# Reading the interface between a minibinder and L7ae

An arginine projects from one helix of the target, the 50S ribosomal protein L7ae from Bacillaceae. Like any arginine, it offers a partner both a charged tip and a hydrocarbon stem.

The target's sequence is: MTQKQLNLLGLMQRAGRLTTGEELVVKSVQSGKAAAVVLAEDAGDAVKKKVTDKCRYYNVPVVQAGSREDLGAAVGKEMRVTLAILDEGFAKAFLKLSEGQESS

The 76-residue minibinder starts as: QPPTTVRVTEPGKLVTADYTIDGRSVRVTAAADGGRLWIVLESPRIILSRSVELTERRRSATIEFLGHEYRVEALQ

Backbone model:
Amino acid sequence: MTQKQLNLLGLMQRAGRLTTGEELVVKSVQSGKAAAVVLAEDAGDAVKKKVTDKCRYYNVPVVQAGSREDLGAAVGKEMRVTLAILDEGFAKAFLKLSEGQESS
Amino acid sequence: QPPTTVRVTEPGKLVTADYTIDGRSVRVTAAADGGRLWIVLESPRIILSRSVELTERRRSATIEFLGHEYRVEALQ
Repeated sequence: MTQKQLNLLGLMQRAGRLTTGEELVVKSVQSGKAAAVVLAEDAGDAVKKKVTDKCRYYNVPVVQAGSREDLGAAVGKEMRVTLAILDEGFAKAFLKLSEGQESS
Repeated sequence: QPPTTVRVTEPGKLVTADYTIDGRSVRVTAAADGGRLWIVLESPRIILSRSVELTERRRSATIEFLGHEYRVEALQ
């Protein structure tokens, strides 16, 4: 995860526009509140599949970025496997930064 | 660059196509099911999905992903 991505997550947290916890993230996807979901690259395969399947069904973008420690630090926790971004503008900005990581 | 076209020819059948465009690997998966065109675009880090209602006037969707356009068509 780049420093720009980490900085943006920190801003989202200060703005109260992140949620975490697998169950709460899935609920935010199902309810239409999640504008994007971030999955830790080192999250287990089962949780990755479960979250990704929900996001596909509800048309919510998924970004694999960072470690569980990176995501945990963003929300003031030790480790988190996933975050939901609850704001369209923040989600678009994070996706833009993440597209830069796909560049060769 | 012209859009890459993916064609869904049988209702309910999943079509998967793999592309490398500008050095980026993309998988496009699509199905025409339940009166909707379902589309998933995947790279190693990003998954984007869309669905659109199929009507007489709408039989395709165009989606931009990683700086490239994909056109997905439902063929009768």

Every structure and every effect on binding described here is computed, and none is measured. Each mutant is made from, and compared with, the best design so far, called the parent sequence. All mutations are in the binder, and target residues are always identified as such.

## The binder's fifth strand and the loop before it

What does reversing a loop charge with R45→E do? The starting design has no reliable placement on the target, so R45 has no assignable partners. Predicted affinity falls. The mutant cannot be placed either, leaving no contacts to explain why.

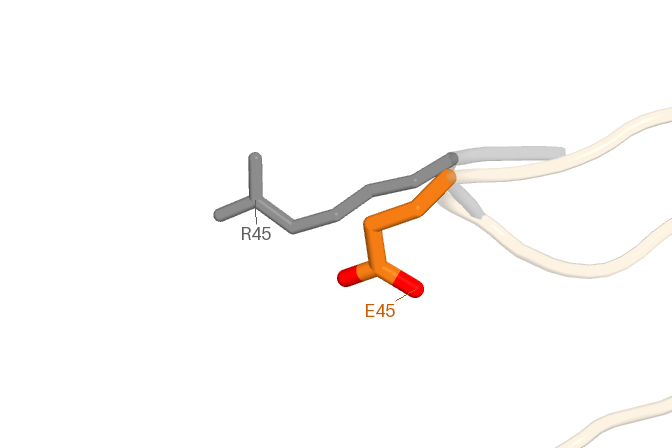
R45→E, with the old side chain gray and the new one orange; target residues, blue in these close-ups, are too distant to appear here. Dashes in these pictures mark polar contacts in a single prediction; only those that persist from model to model count as bonds in the text.

How does the neutral, polar R45→Q compare with the same unplaced parent? It is predicted to destabilize the complex. The binding geometry is still uncertain.

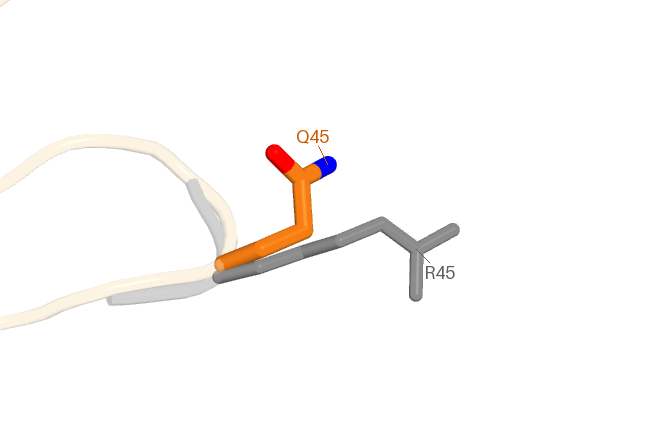
R45→Q, with no target residue near enough to draw.

What about a flexible hydrocarbon-rich side chain, through R45→M? Predicted affinity falls again, with no settled pose. Arginine outperforms acidic, polar and nonpolar replacements, so its charge may matter.

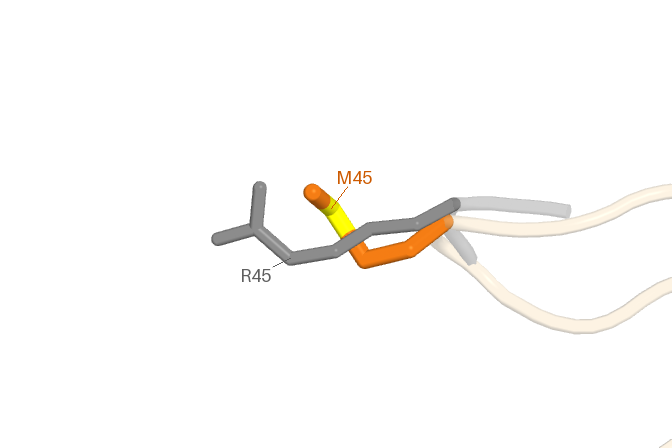
R45→M, with no target residue in range.

What follows from I46→V, I47→L and S49→V, at three fifth-strand positions with no known partners yet? Together they are predicted to destabilize the complex. No dependable arrangement emerges, and their effects cannot be separated.

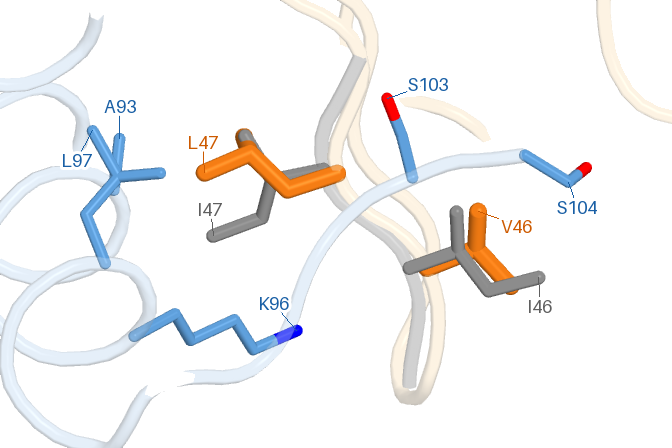
I47→L and I46→V in the mutant's pose, near target A93, K96, L97, S103 and S104.

And if S49→Y alone swaps that small serine for an aromatic ring? Predicted affinity rises sharply. The binder now takes a definite position, with Y49 against the target's helical arginine, R56, and target loop residues N59, V60 and P61. The broad ring probably covers a surface that serine cannot reach. This mutant becomes the parent sequence.

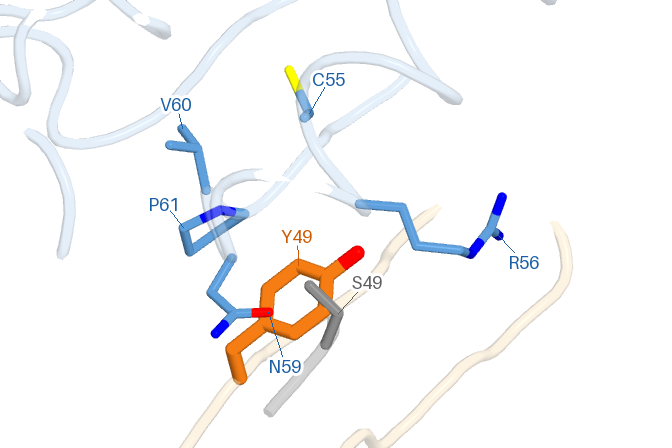
S49→Y beside target C55, R56, N59, V60 and P61.

## Across the binder's sheet

Does Y19→R matter, given that this second-strand tyrosine has no lasting contact with the target? The modelled interface deteriorates. R19 finds no steady partner either, although binder S43 now meets target E102. The contacts do not account for the decline.

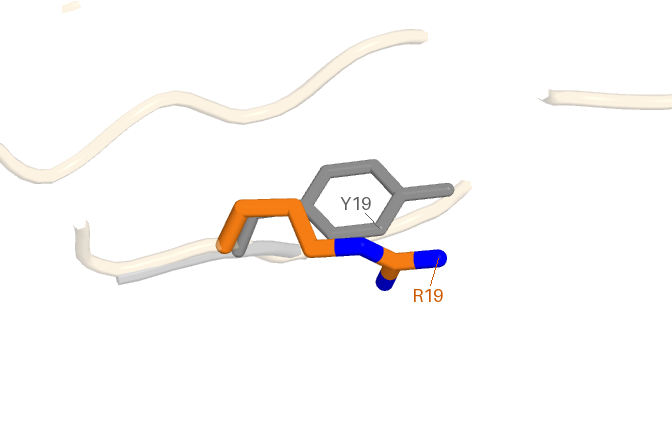
Y19→R, with no target residue close by.

What happens when E42→R, P44→L and F65→E arrive together? In the parent, E42 forms a salt bridge with target R56, P44 grazes target Q64 and E102, and F65 rests on target E99. Predicted affinity falls steeply, and the binder loses its defined position. Arginine near target R56 and glutamate near target E99 could each bring repulsion, but no single mutation can be blamed.

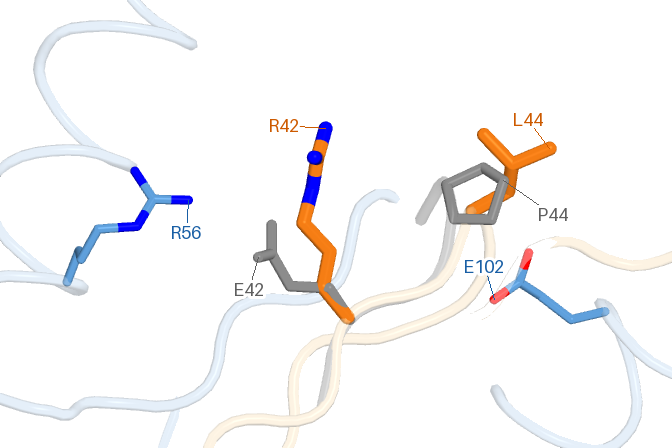
E42→R and P44→L overlaid on the parent's pose, with target R56 and E102.

How does I46→N affect a spot where isoleucine nestles against target S98, E99 and E102? It is predicted to destabilize the complex severely, and no clear pose survives. Although those neighbors are polar, their side chains also contain carbon, which probably suits isoleucine better than an amide that must shed its water.

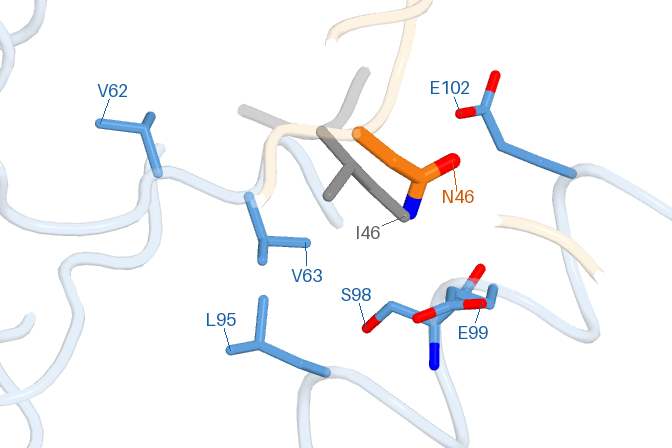
I46→N overlaid on the parent's pose, among target V62, V63, L95, S98, E99 and E102.

What comes of changing the next stretch with I47→V, L48→I and Y49→D? I47 shares a backbone hydrogen bond with target V62, L48 leans on target L95, and Y49 covers target R56 and the nearby loop. The modelled interface deteriorates greatly, leaving the binder's placement unresolved. Trading the ring for a short acid is the most drastic change, though the two subtler swaps may contribute.

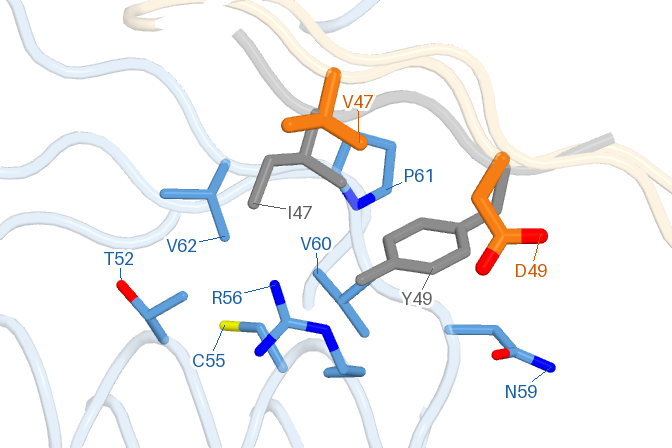
Y49→D and I47→V overlaid on the parent's pose, near target R56, N59, V60, P61 and V62.

What is the effect of A31→Q, R50→K and A74→V, at positions that make no consistent target contact? Predicted affinity rises, and all three join the parent sequence. None of the new side chains engages the target steadily. Binder S43 gains contact with target E102, but it also does so in the unfavorable Y19→R mutant, so the cause remains unclear.

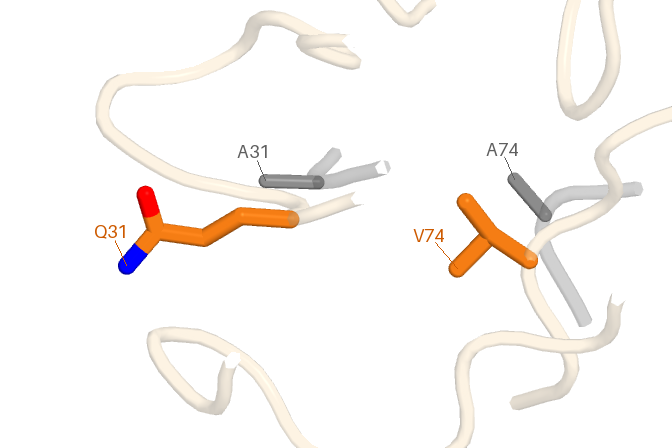
A31→Q and A74→V, with no target residue close enough to show.

## Around the target's R56

How does Y49→L fare where tyrosine lies across target R56, N59, V60 and P61? Predicted affinity falls a long way, and the binder can no longer be placed reliably. Since neither serine nor leucine matches tyrosine here, the site seems to favor a large, flat ring over hydrophobicity alone.

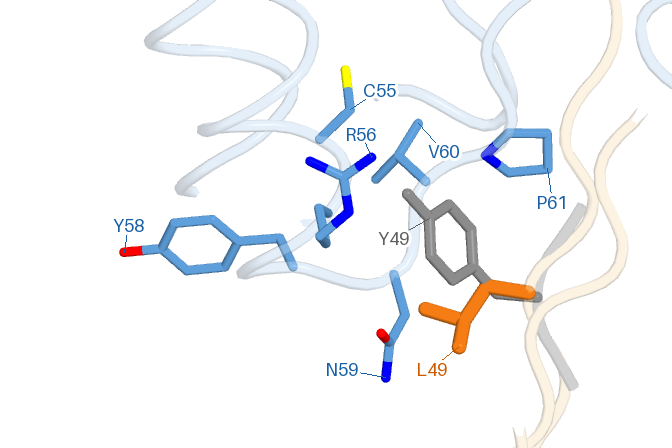
Y49→L overlaid on the parent's pose, beside target C55, R56, Y58, N59, V60 and P61.

What does V40→T do, replacing a methyl with a hydroxyl on a fourth-strand residue with no regular target partner? The modelled interface improves greatly, and T40 is carried forward. Threonine itself only brushes target R56, but its surroundings shift. Binder Q31 now hydrogen-bonds to target R56, W38 settles against target Y57, and R45 against target Q101. Meanwhile L48 leaves target L95, and Y49 releases target V60 and P61. A polar group may be more comfortable beside the arginine's charge, letting the binder reseat itself.

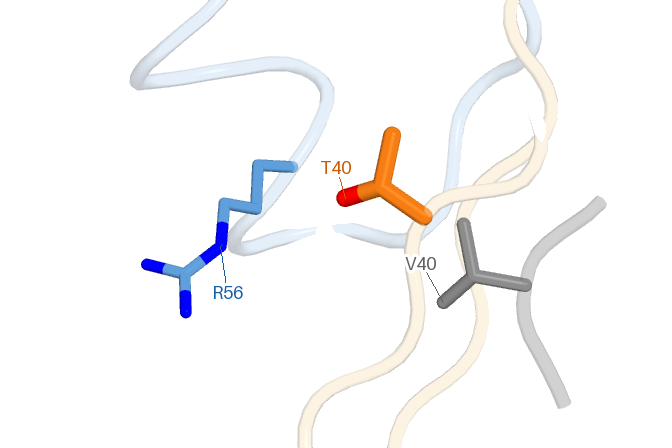
V40→T next to target R56.

## Along the target's last helix and tail

What if L66→V shortens a loop residue that touches target E99 and E102? This is predicted to destabilize the complex strongly. V66 still meets target E102 and makes a backbone hydrogen bond to target E99, while R24 reaches target S103 and Y49 regains target V60. However, Q31 loses its bond to target R56, and W38 and R45 stop packing against target Y57 and Q101, respectively. The shorter side chain may tilt the binder away from those partners.

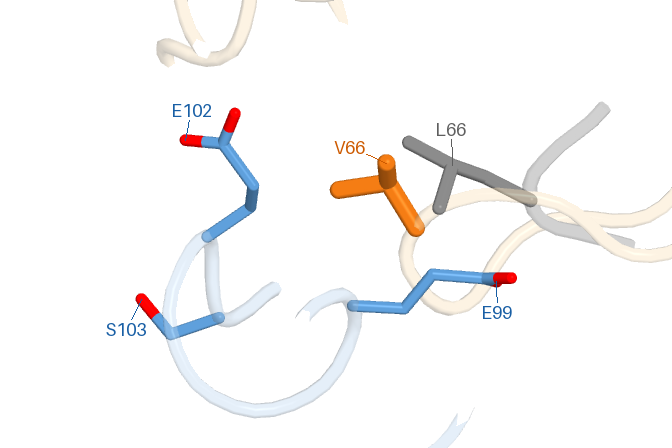
L66→V with target E99, E102 and S103.

How do R24→T, Q31→H and I46→V act together? R24 skims target E99, E102 and S104, and Q31 hydrogen-bonds to target R56. I46 sits against target S98, E99 and E102, bonding to the last through its backbone. The modelled interface deteriorates markedly. T24 and H31 only graze target E99 and R56, respectively, and V46 lies against target V63, L95 and E99. Binder S43 switches from target E102 to E99, and W38 loses target Y57. Both ends of the interface seem disturbed, with no one mutation isolated as the cause.

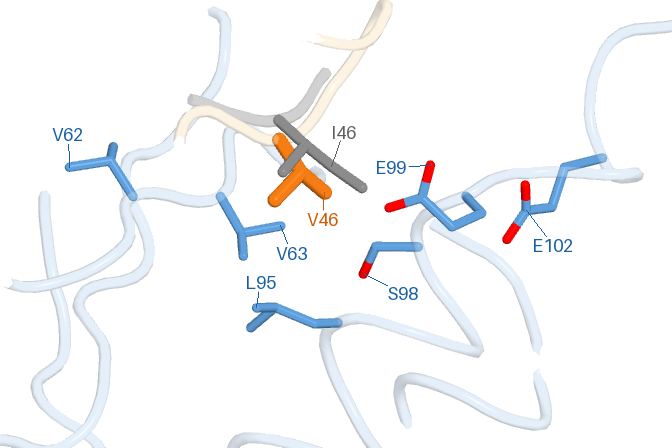
I46→V among target V62, V63, L95, S98, E99 and E102.

What does R45→W change? R45 now pairs backbones with target Q64, lies along target Q101 and E102, and hydrogen-bonds to both. Predicted affinity falls. Tryptophan keeps the pairing and packing and adds target S103, but loses the other hydrogen bonds. Target E102 also loses its contact with S43 and its bond to the I46 backbone. Extra surface apparently does not repay the loss of this polar network.

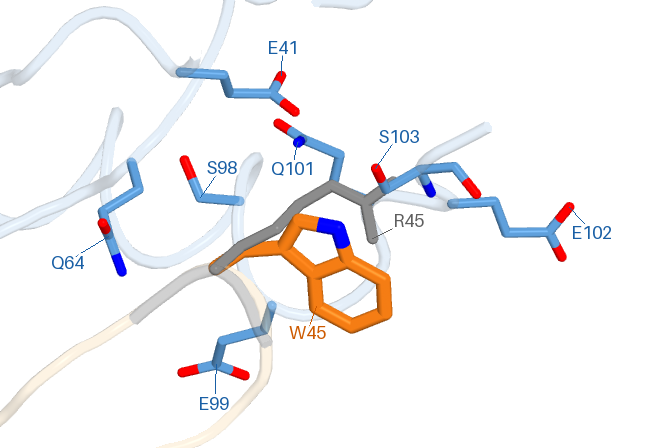
R45→W near target Q64, Q101, E102 and S103.

## From the target's tail to its N59 loop

Where do R24→A, S43→K and Y49→H lead? R24 lightly touches the target's tail, S43 hydrogen-bonds to target E102, and Y49 now rests on target C55 and R56. The combination is predicted to destabilize the complex greatly, and its geometry becomes uncertain. A smaller ring and the loss of serine's hydroxyl could each contribute, as could the missing arginine.

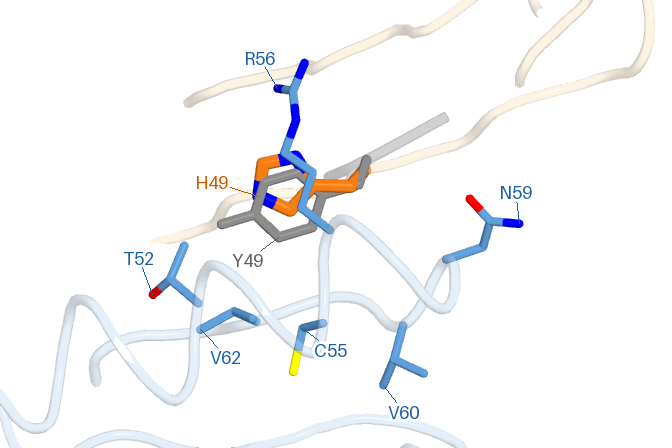
Y49→H overlaid on the parent's pose, near target T52, C55, R56, N59, V60 and V62.

What does K50→F bring to a position where lysine only flicks against target N59? Predicted affinity falls sharply, and no trustworthy pose remains. So faint a contact does not explain so large an effect. Both arginine and lysine permit a defined complex, so a rigid hydrophobic ring may simply fit poorly here.

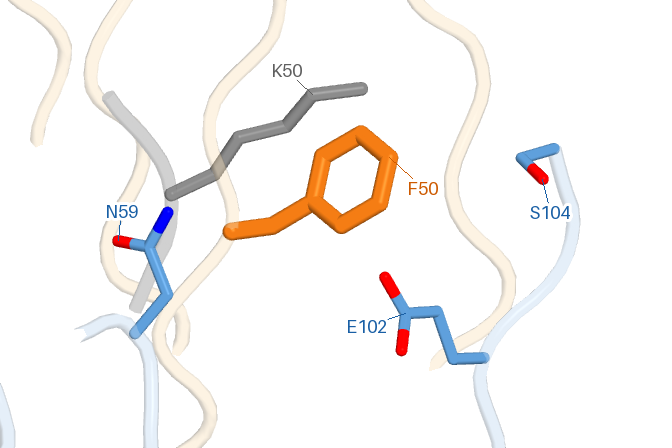
K50→F overlaid on the parent's pose, with target N59, E102 and S104.

## The interface as a whole

The best design is the V40→T mutant, which also carries S49→Y, A31→Q, R50→K and A74→V. Its predicted affinity is far above that of the start, and its interface is modelled with confidence.

Its sequence is: QPPTTVRVTEPGKLVTADYTIDGRSVRVTAQADGGRLWITLESPRIILYKSVELTERRRSATIEFLGHEYRVEVLQ

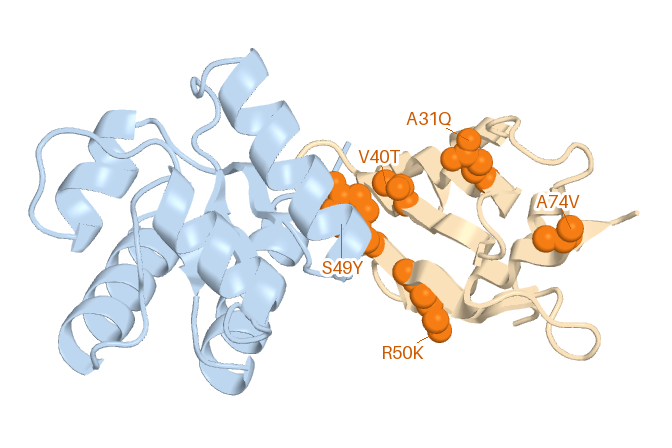
The final complex, with the target pale blue, the binder pale orange and side chains that differ from the start as orange spheres.

At the center, the predictions favor a binder that pairs its backbone with the target's strand, joining R45 to target Q64 and I47 to target V62. The S51 backbone adds a hydrogen bond to target N59.

Around target R56, they favor aromatic packing alongside neutral polar groups. Tyrosine at binder position 49 and threonine at 40 have the clearest support, each bringing a large predicted gain as a single mutation. W38 lies against target R56 and Y57, and Q31 supplies a hydrogen bond, though neither is tested alone.

Toward target E99, Q101 and E102, the models prefer isoleucine at binder position 46 and leucine at 66 for packing, with arginine at 45 and serine at 43 for hydrogen bonds. They argue against replacing the ring at 49, making 46 polar, shortening 66, or putting a bulky aromatic at 45 or 50. Placing like charges opposite target R56 and E99 also looks unfavorable, although that evidence comes only from a combined mutant.